Mutating a minibinder against a MarR-family regulator

A phenylalanine stands out on the helical part of this site, the only aromatic side chain there among small, aliphatic, polar and charged neighbors. It belongs to an EPS-associated transcriptional regulator of the MarR family from Sphingomonadales, and the sequence here may be one domain of that protein. All structures and binding changes below are computed predictions, not experimental observations.

Target sequence: MVSDKIAQQRDDVHFRVLRLLEARPDASQREIAEELGVSLGAINFCVKALIDKGHIKLANFKASKNKLGYVYVLTPEGIGHRAQLAAGFIKRKMAEFEAIQAELEQLRGEFDEDQAGLARE

Starting minibinder, 89 residues: MSLRDLYEELKRAFERARRAGPDDFDADELDFAEDRLRALGAAIEDGDPDQAGAEFFLLADPLEDDPDRETLRNVLRRFYRRLLDEDDQ

That phenylalanine, target F45, meets F32 on binder helix 2. On binder helix 3, F57 lies against the target's strand residues L58, Y70 and Y72, while D61 and P62 sit by target S28, Q29 and R30. Binder Y80, on helix 4, touches the target loop at L68. Both chains have a leucine at position 58. Mutations are always in the binder, and each variant is made from and compared with the parent sequence, the best design up to that point.

For the L58D variant, predicted affinity falls sharply. Binder L58, on helix 3, rests against target I51, and with aspartate there the model finds no reliable binding arrangement. Placing a charge against a nonpolar side chain is the likely cost.

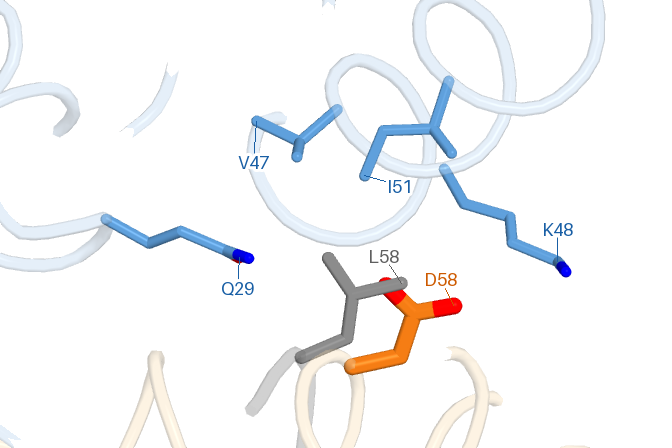
L58D with target Q29, V47, K48 and I51, showing the old side chain in gray, the new one in orange and target residues in blue. Each close-up shows one of several predicted models, with close polar atoms joined by dashes; some don't hold up in repeat predictions, and the text doesn't count them.

Computed binding for E29Q/A33I/Y80F is weaker. Binder loop position 29 still touches target L40, position 33 has no lasting contact before or after, and the ring at 80 stays on target L68. These contacts do not explain the loss.

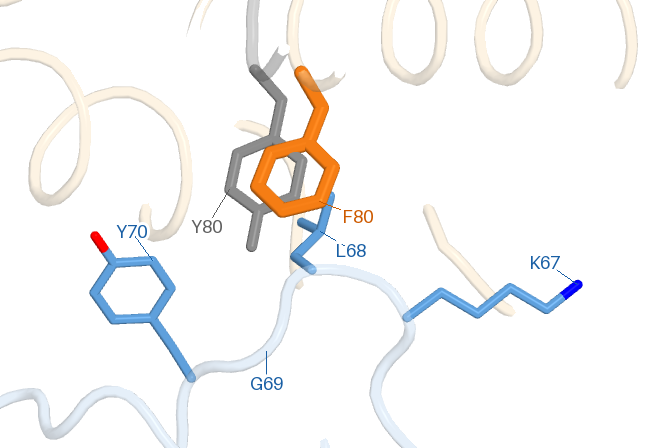
Y80F with target K67, L68, G69 and Y70.

The F32V/F57Q/D61N variant is predicted to be a worse binder than the parent sequence. Valine keeps target N44 but no longer reaches F45. Glutamine still lies on the strands and hydrogen bonds to target Y72, and asparagine retains the hydrogen bonds of binder D61. The binder shifts, bringing more of helix 4 onto the target loop and taking its L58 off target I51. Lost aromatic surface may contribute, though no mutation is isolated.

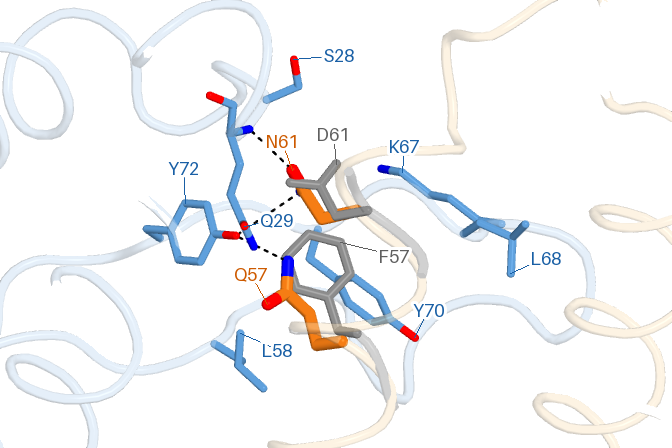
F57Q and D61N with target S28, Q29, L58, Y70 and Y72.

With E55R, modelled affinity falls. Binder E55, on helix 3, has no consistent partner at this stage, whereas arginine forms a salt bridge with target D52. The contacts leave the decline unexplained, and they show that a new charge pair need not improve a prediction.

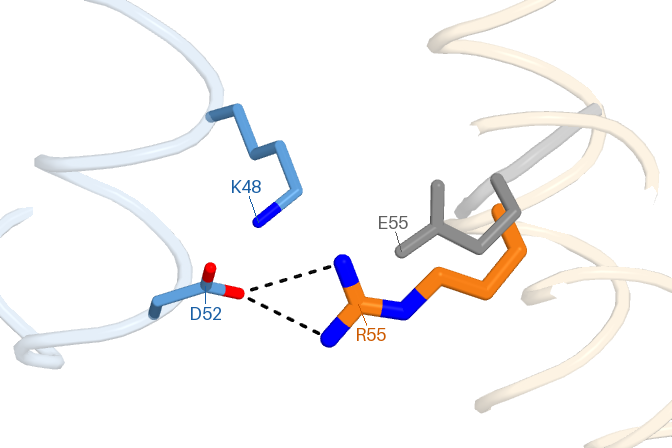
E55R with target K48 and D52.

The calculation for P62L gives much weaker binding. The proline nestles against target Q29 and L40, with its backbone hydrogen bonded to target R30, while the leucine variant cannot be placed with confidence. Proline may set a local shape in helix 3 that suits this surface.

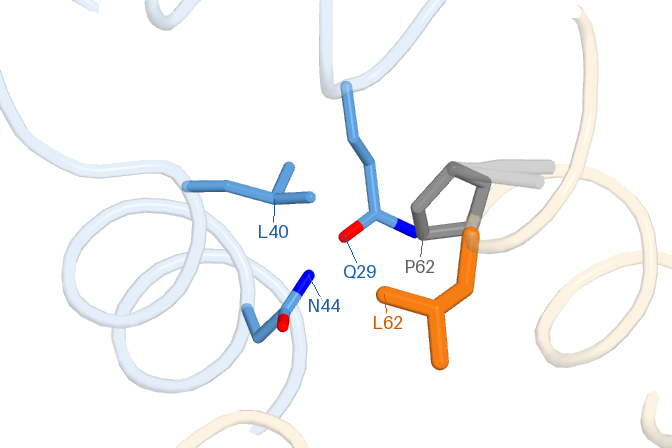
P62L with target Q29, L40 and N44.

The F32L variant is expected to bind about as well as the parent sequence. Leucine covers target N44 and F45 as phenylalanine does, which suggests that an aromatic ring is optional here. Elsewhere, binder D65 gains a hydrogen bond to target S28, and binder D61 loses its bond to target Y72. The mutation is not kept.

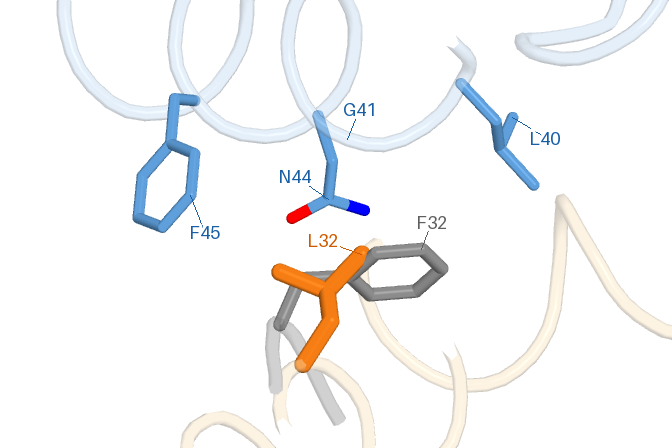
F32L with target L40, G41, N44 and F45.

For D35Y, predicted affinity stays roughly level. The aspartate on helix 2 only grazes target F45, and tyrosine settles against it, but binder F56 loses target L68. Gain and loss may cancel, and the starting design remains the parent sequence.

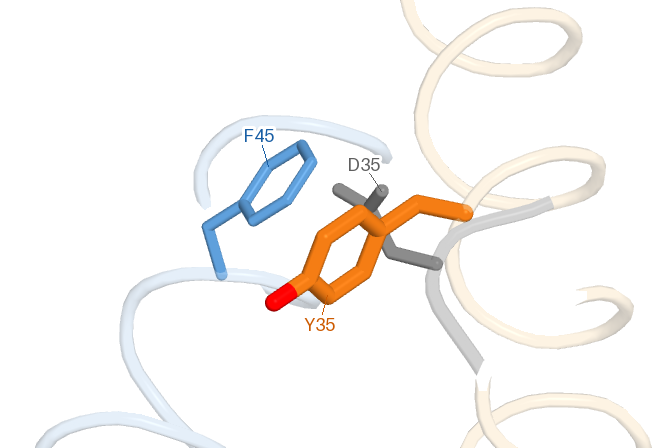
D35Y with target F45.

Computed binding weakens with R36Y/A60Q/Y80R. Binder R36, on helix 2, lies against target K48 despite their shared positive charge. Tyrosine removes that repulsion but only brushes target N44 and K48. Position 60 stays out of regular contact, and arginine at 80 still meets target L68. Reduced packing at 36 or the missing ring at 80 could be responsible.

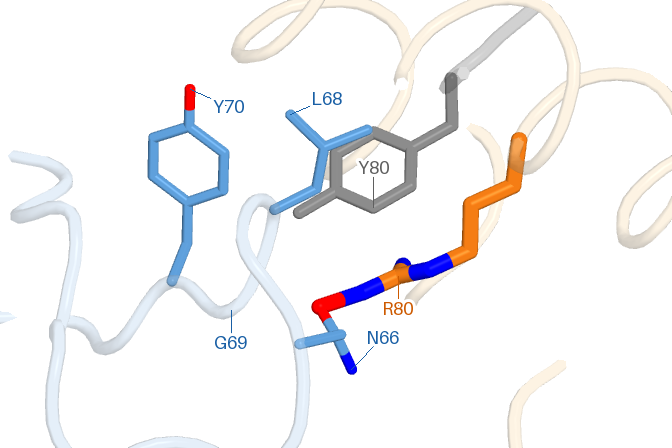
Y80R with target N66, L68, G69 and Y70.

The D28M/R36D/P62S variant is modelled as a far worse binder. In the parent sequence, binder D28 skims target G41, R36 leans on target K48, and P62 fits against target Q29 and L40. No dependable complex emerges after the change. Removal of the proline is a plausible cause given P62L, but the other mutations may share in it.

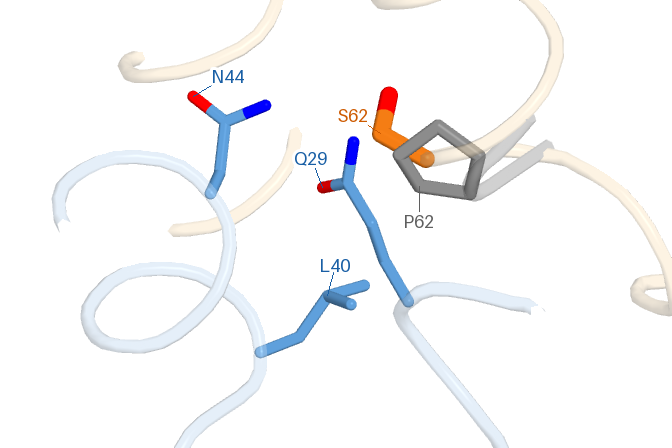
P62S with target Q29, L40 and N44.

For the A54I variant, predicted affinity rises. Alanine on helix 3 scarcely reaches target L58, and the larger isoleucine packs against it, probably filling spare nonpolar space beside the strand. Binder D65 also gains a hydrogen bond to target S28 and a salt bridge with target R30. A54I is carried forward into the parent sequence.

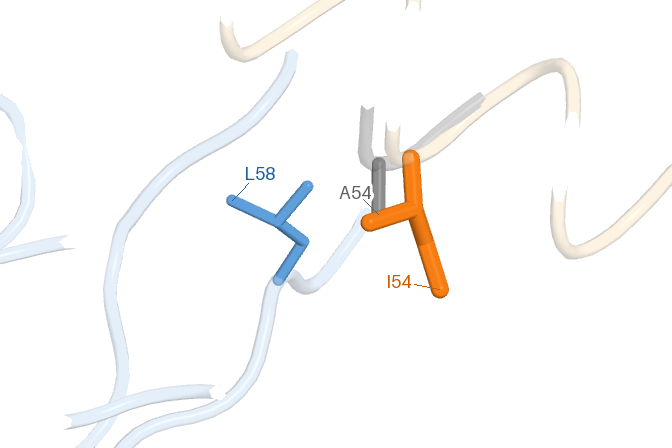
A54I with target L58.

The calculation for G53E/F57A/D61N gives weaker binding. Glutamate at 53 reaches target Y70, where glycine has no regular contact. Alanine at 57 keeps target L58 and Y70 but gives up L68 and Y72, and asparagine at 61 preserves the hydrogen bonds while leaving target S28. The smaller footprint at 57 may outweigh anything the glutamate adds.

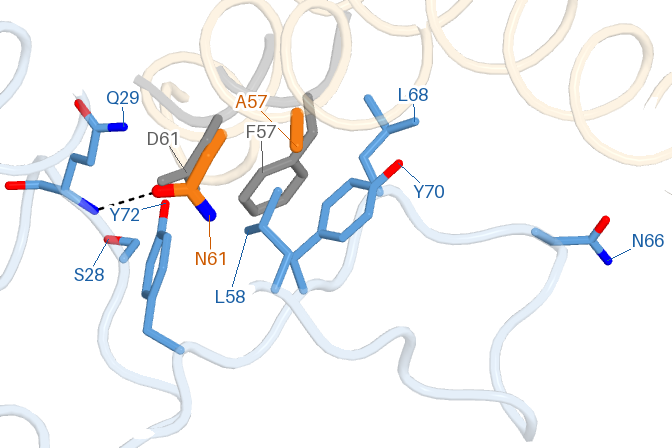
D61N and F57A with target S28, Q29, L58, L68, Y70 and Y72.

The Q51E/G53E/Y80F variant is predicted to be a better binder than the parent sequence. Previously idle positions on helix 3 join the interface: E51 forms a salt bridge with target K48, although it also nears the like-charged D52, and E53 both packs against and hydrogen bonds to target Y70. Binder F80 drops the tyrosine's hydrogen bond to the backbone of target L68 and lies against L68 and Y70. Elsewhere, binder E29 pairs with target R30, I54 moves from target L58 to target I51, and binder L58 leaves that isoleucine.

All three mutations are carried forward, and the credit belongs to the set. G53E and Y80F each appear earlier in a losing combination, so a group's result is a poor verdict on its members.

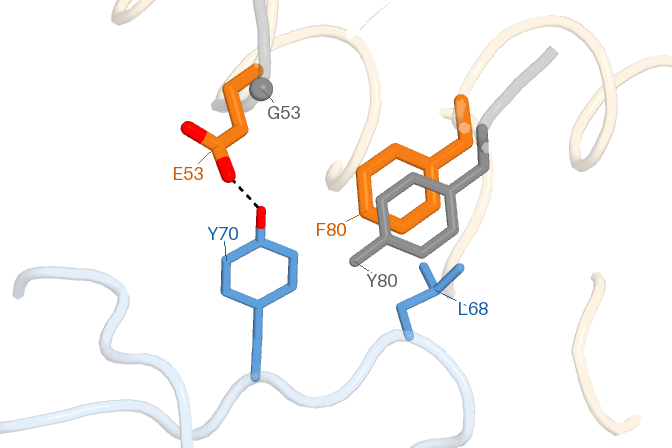
Y80F and G53E with target L68 and Y70.

With D28H/D61N/P62I, modelled affinity falls. Position 28 holds no lasting contact either way. Asparagine keeps the hydrogen bond to the backbone of target Q29 but loses those to the Q29 side chain and N66. Isoleucine retains the backbone bond to target R30 while trading Q29 and L40 for N44. A looser fit at 61 and 62 probably contributes, although a defined complex does survive without the proline here.

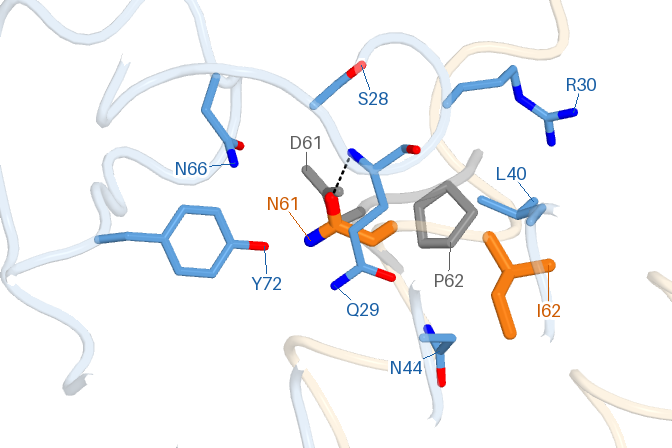
D61N and P62I with target S28, Q29, R30, L40, N44 and N66.

Computed binding for E55K/F57Y/D61N is much weaker. Binder E55 now has a salt bridge with target K48 in the parent sequence, and lysine would turn that into a meeting of like charges. Tyrosine adds a hydroxyl where F57 sits among target leucines and tyrosines, and asparagine removes the charge beside target Q29. The variant has no trustworthy placement, so each is only a possible cause.

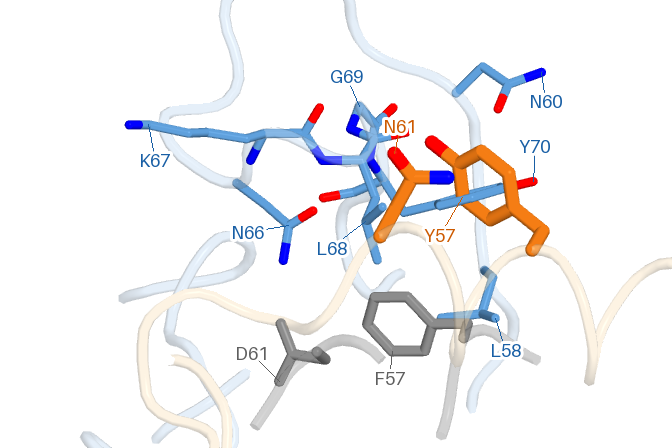
F57Y and D61N, with the variant laid onto the parent sequence's pose, beside target L58, N66, L68 and Y70.

The E29A/D61R/R77K variant is expected to be a far worse binder. Alanine still touches target L40 but loses the salt bridge with R30, and lysine at 77 loses a faint contact with target K67. Arginine at 61 abandons target S28, Q29 and N66 and bonds instead to the backbone of target D26, A27 and Y70. The salt bridge from binder E51 to target K48 also goes. A long positive side chain seems ill suited to the start of a target helix, where exposed backbone amides generally favor a carboxylate.

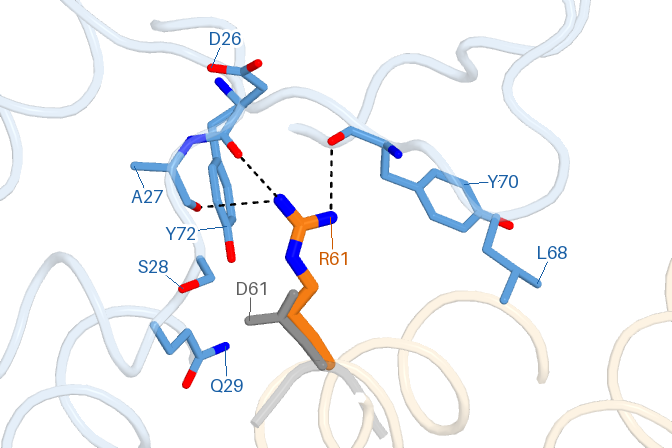
D61R with target D26, A27, S28, Q29 and Y70.

For E51Q/D61A/F80Y, predicted affinity falls. Glutamine gives up the salt bridge with target K48, and alanine, which has no polar side chain, only skims target Q29 and Y72. The restored tyrosine adds a hydrogen bond to target Y70, apparently too little to offset these losses and the broken pairing of binder E29 with target R30.

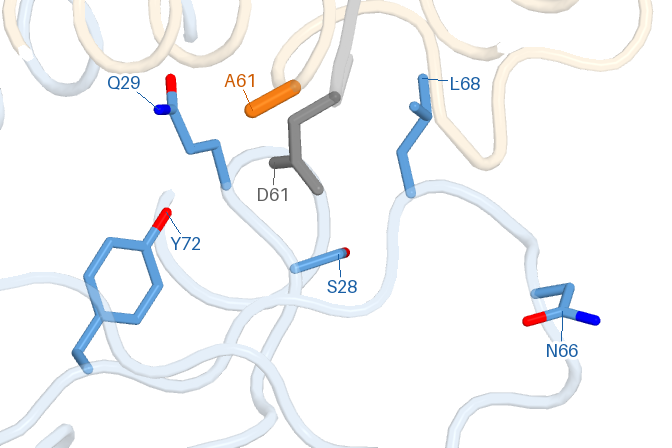
D61A with target S28, Q29, N66 and Y72.

The calculation for E51Q/L58D/P62A gives much weaker binding. Binder L58 now rests on target V47 and K48 in the parent sequence, with a backbone hydrogen bond to N44. The variant replaces it along with the proline and a partner of target K48, and no convincing complex results. This echoes L58D alone, which may be enough to account for it.

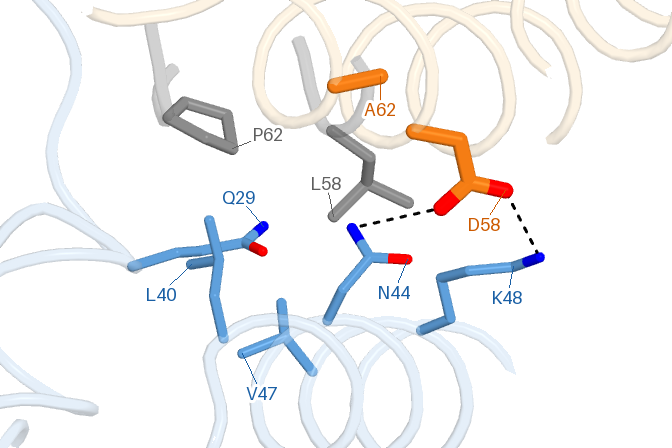
L58D and P62A with target Q29, L40, N44, V47 and K48.

The R36A/E51I/I54S variant is modelled as a far worse binder than the parent sequence. Alanine loses the arginine's hydrogen bond to target N44 and its packing against N44 and K48. Isoleucine at 51 loses the salt bridge with target K48, and serine makes only glancing contact with target I51 and L58. Binder D65 also parts from target R30. The large drop likely reflects several supports going at once.

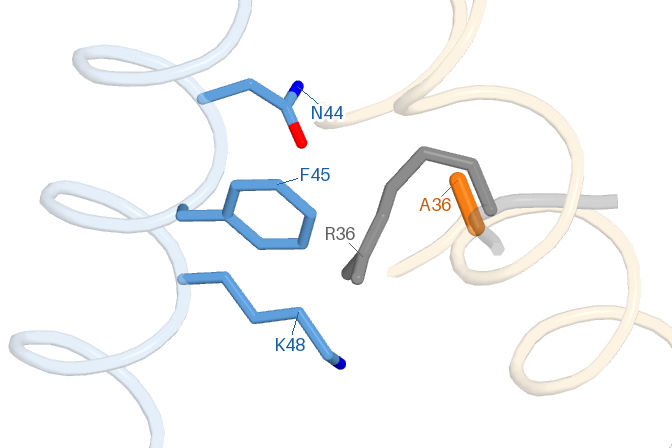
R36A with target N44, F45 and K48.

The best design overall is Q51E/G53E/A54I/Y80F, predicted to bind far better than the start and modelled with a confident interface.

Final sequence: MSLRDLYEELKRAFERARRAGPDDFDADELDFAEDRLRALGAAIEDGDPDEAEIEFFLLADPLEDDPDRETLRNVLRRFFRRLLDEDDQ

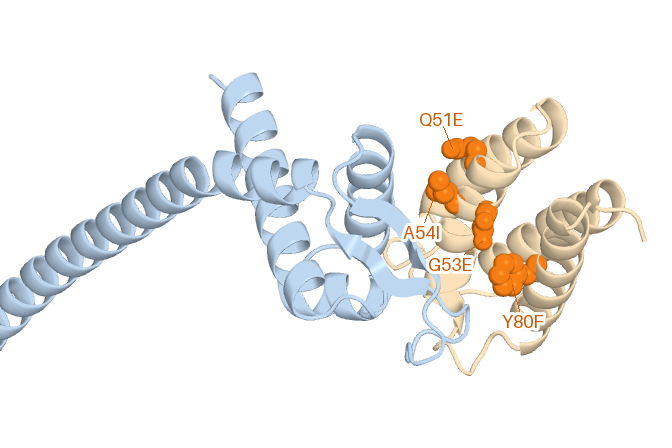
The whole final complex, with the target in pale blue, the binder in pale orange and side chains that differ from the start as orange spheres.

The predictions favor a binder whose helix 3 carries the interface through a nonpolar center: isoleucine at 54 by target I51, phenylalanine at 57 among target L58, L68, Y70 and Y72, and leucine at 58 on target V47 and K48. Further along, they favor aspartate at 61, hydrogen bonded to target Q29 and N66, and proline at 62 against target Q29 and L40. Single mutations support the choices at 54, 58 and 62, while the evidence for 57 and 61 comes only from combinations.

Around that center, the favored design offers acidic side chains to the target's basic ones, with binder E51 and E55 facing target K48 and binder E29, D65 and D66 facing target R30. Binder E53 and F80, favored as a set with E51, meet target Y70. On helix 2, either phenylalanine or leucine at 32 covers target N44 and F45, R36 bonds to target N44, and tyrosine at 35 brings no net gain.

The predictions disfavor aspartate at binder position 58, leucine at 62 and a positive charge at 55. Combinations that replace F57, D61 or P62, or strip the contacts at 36, 51 and 54 together, are also expected to weaken binding.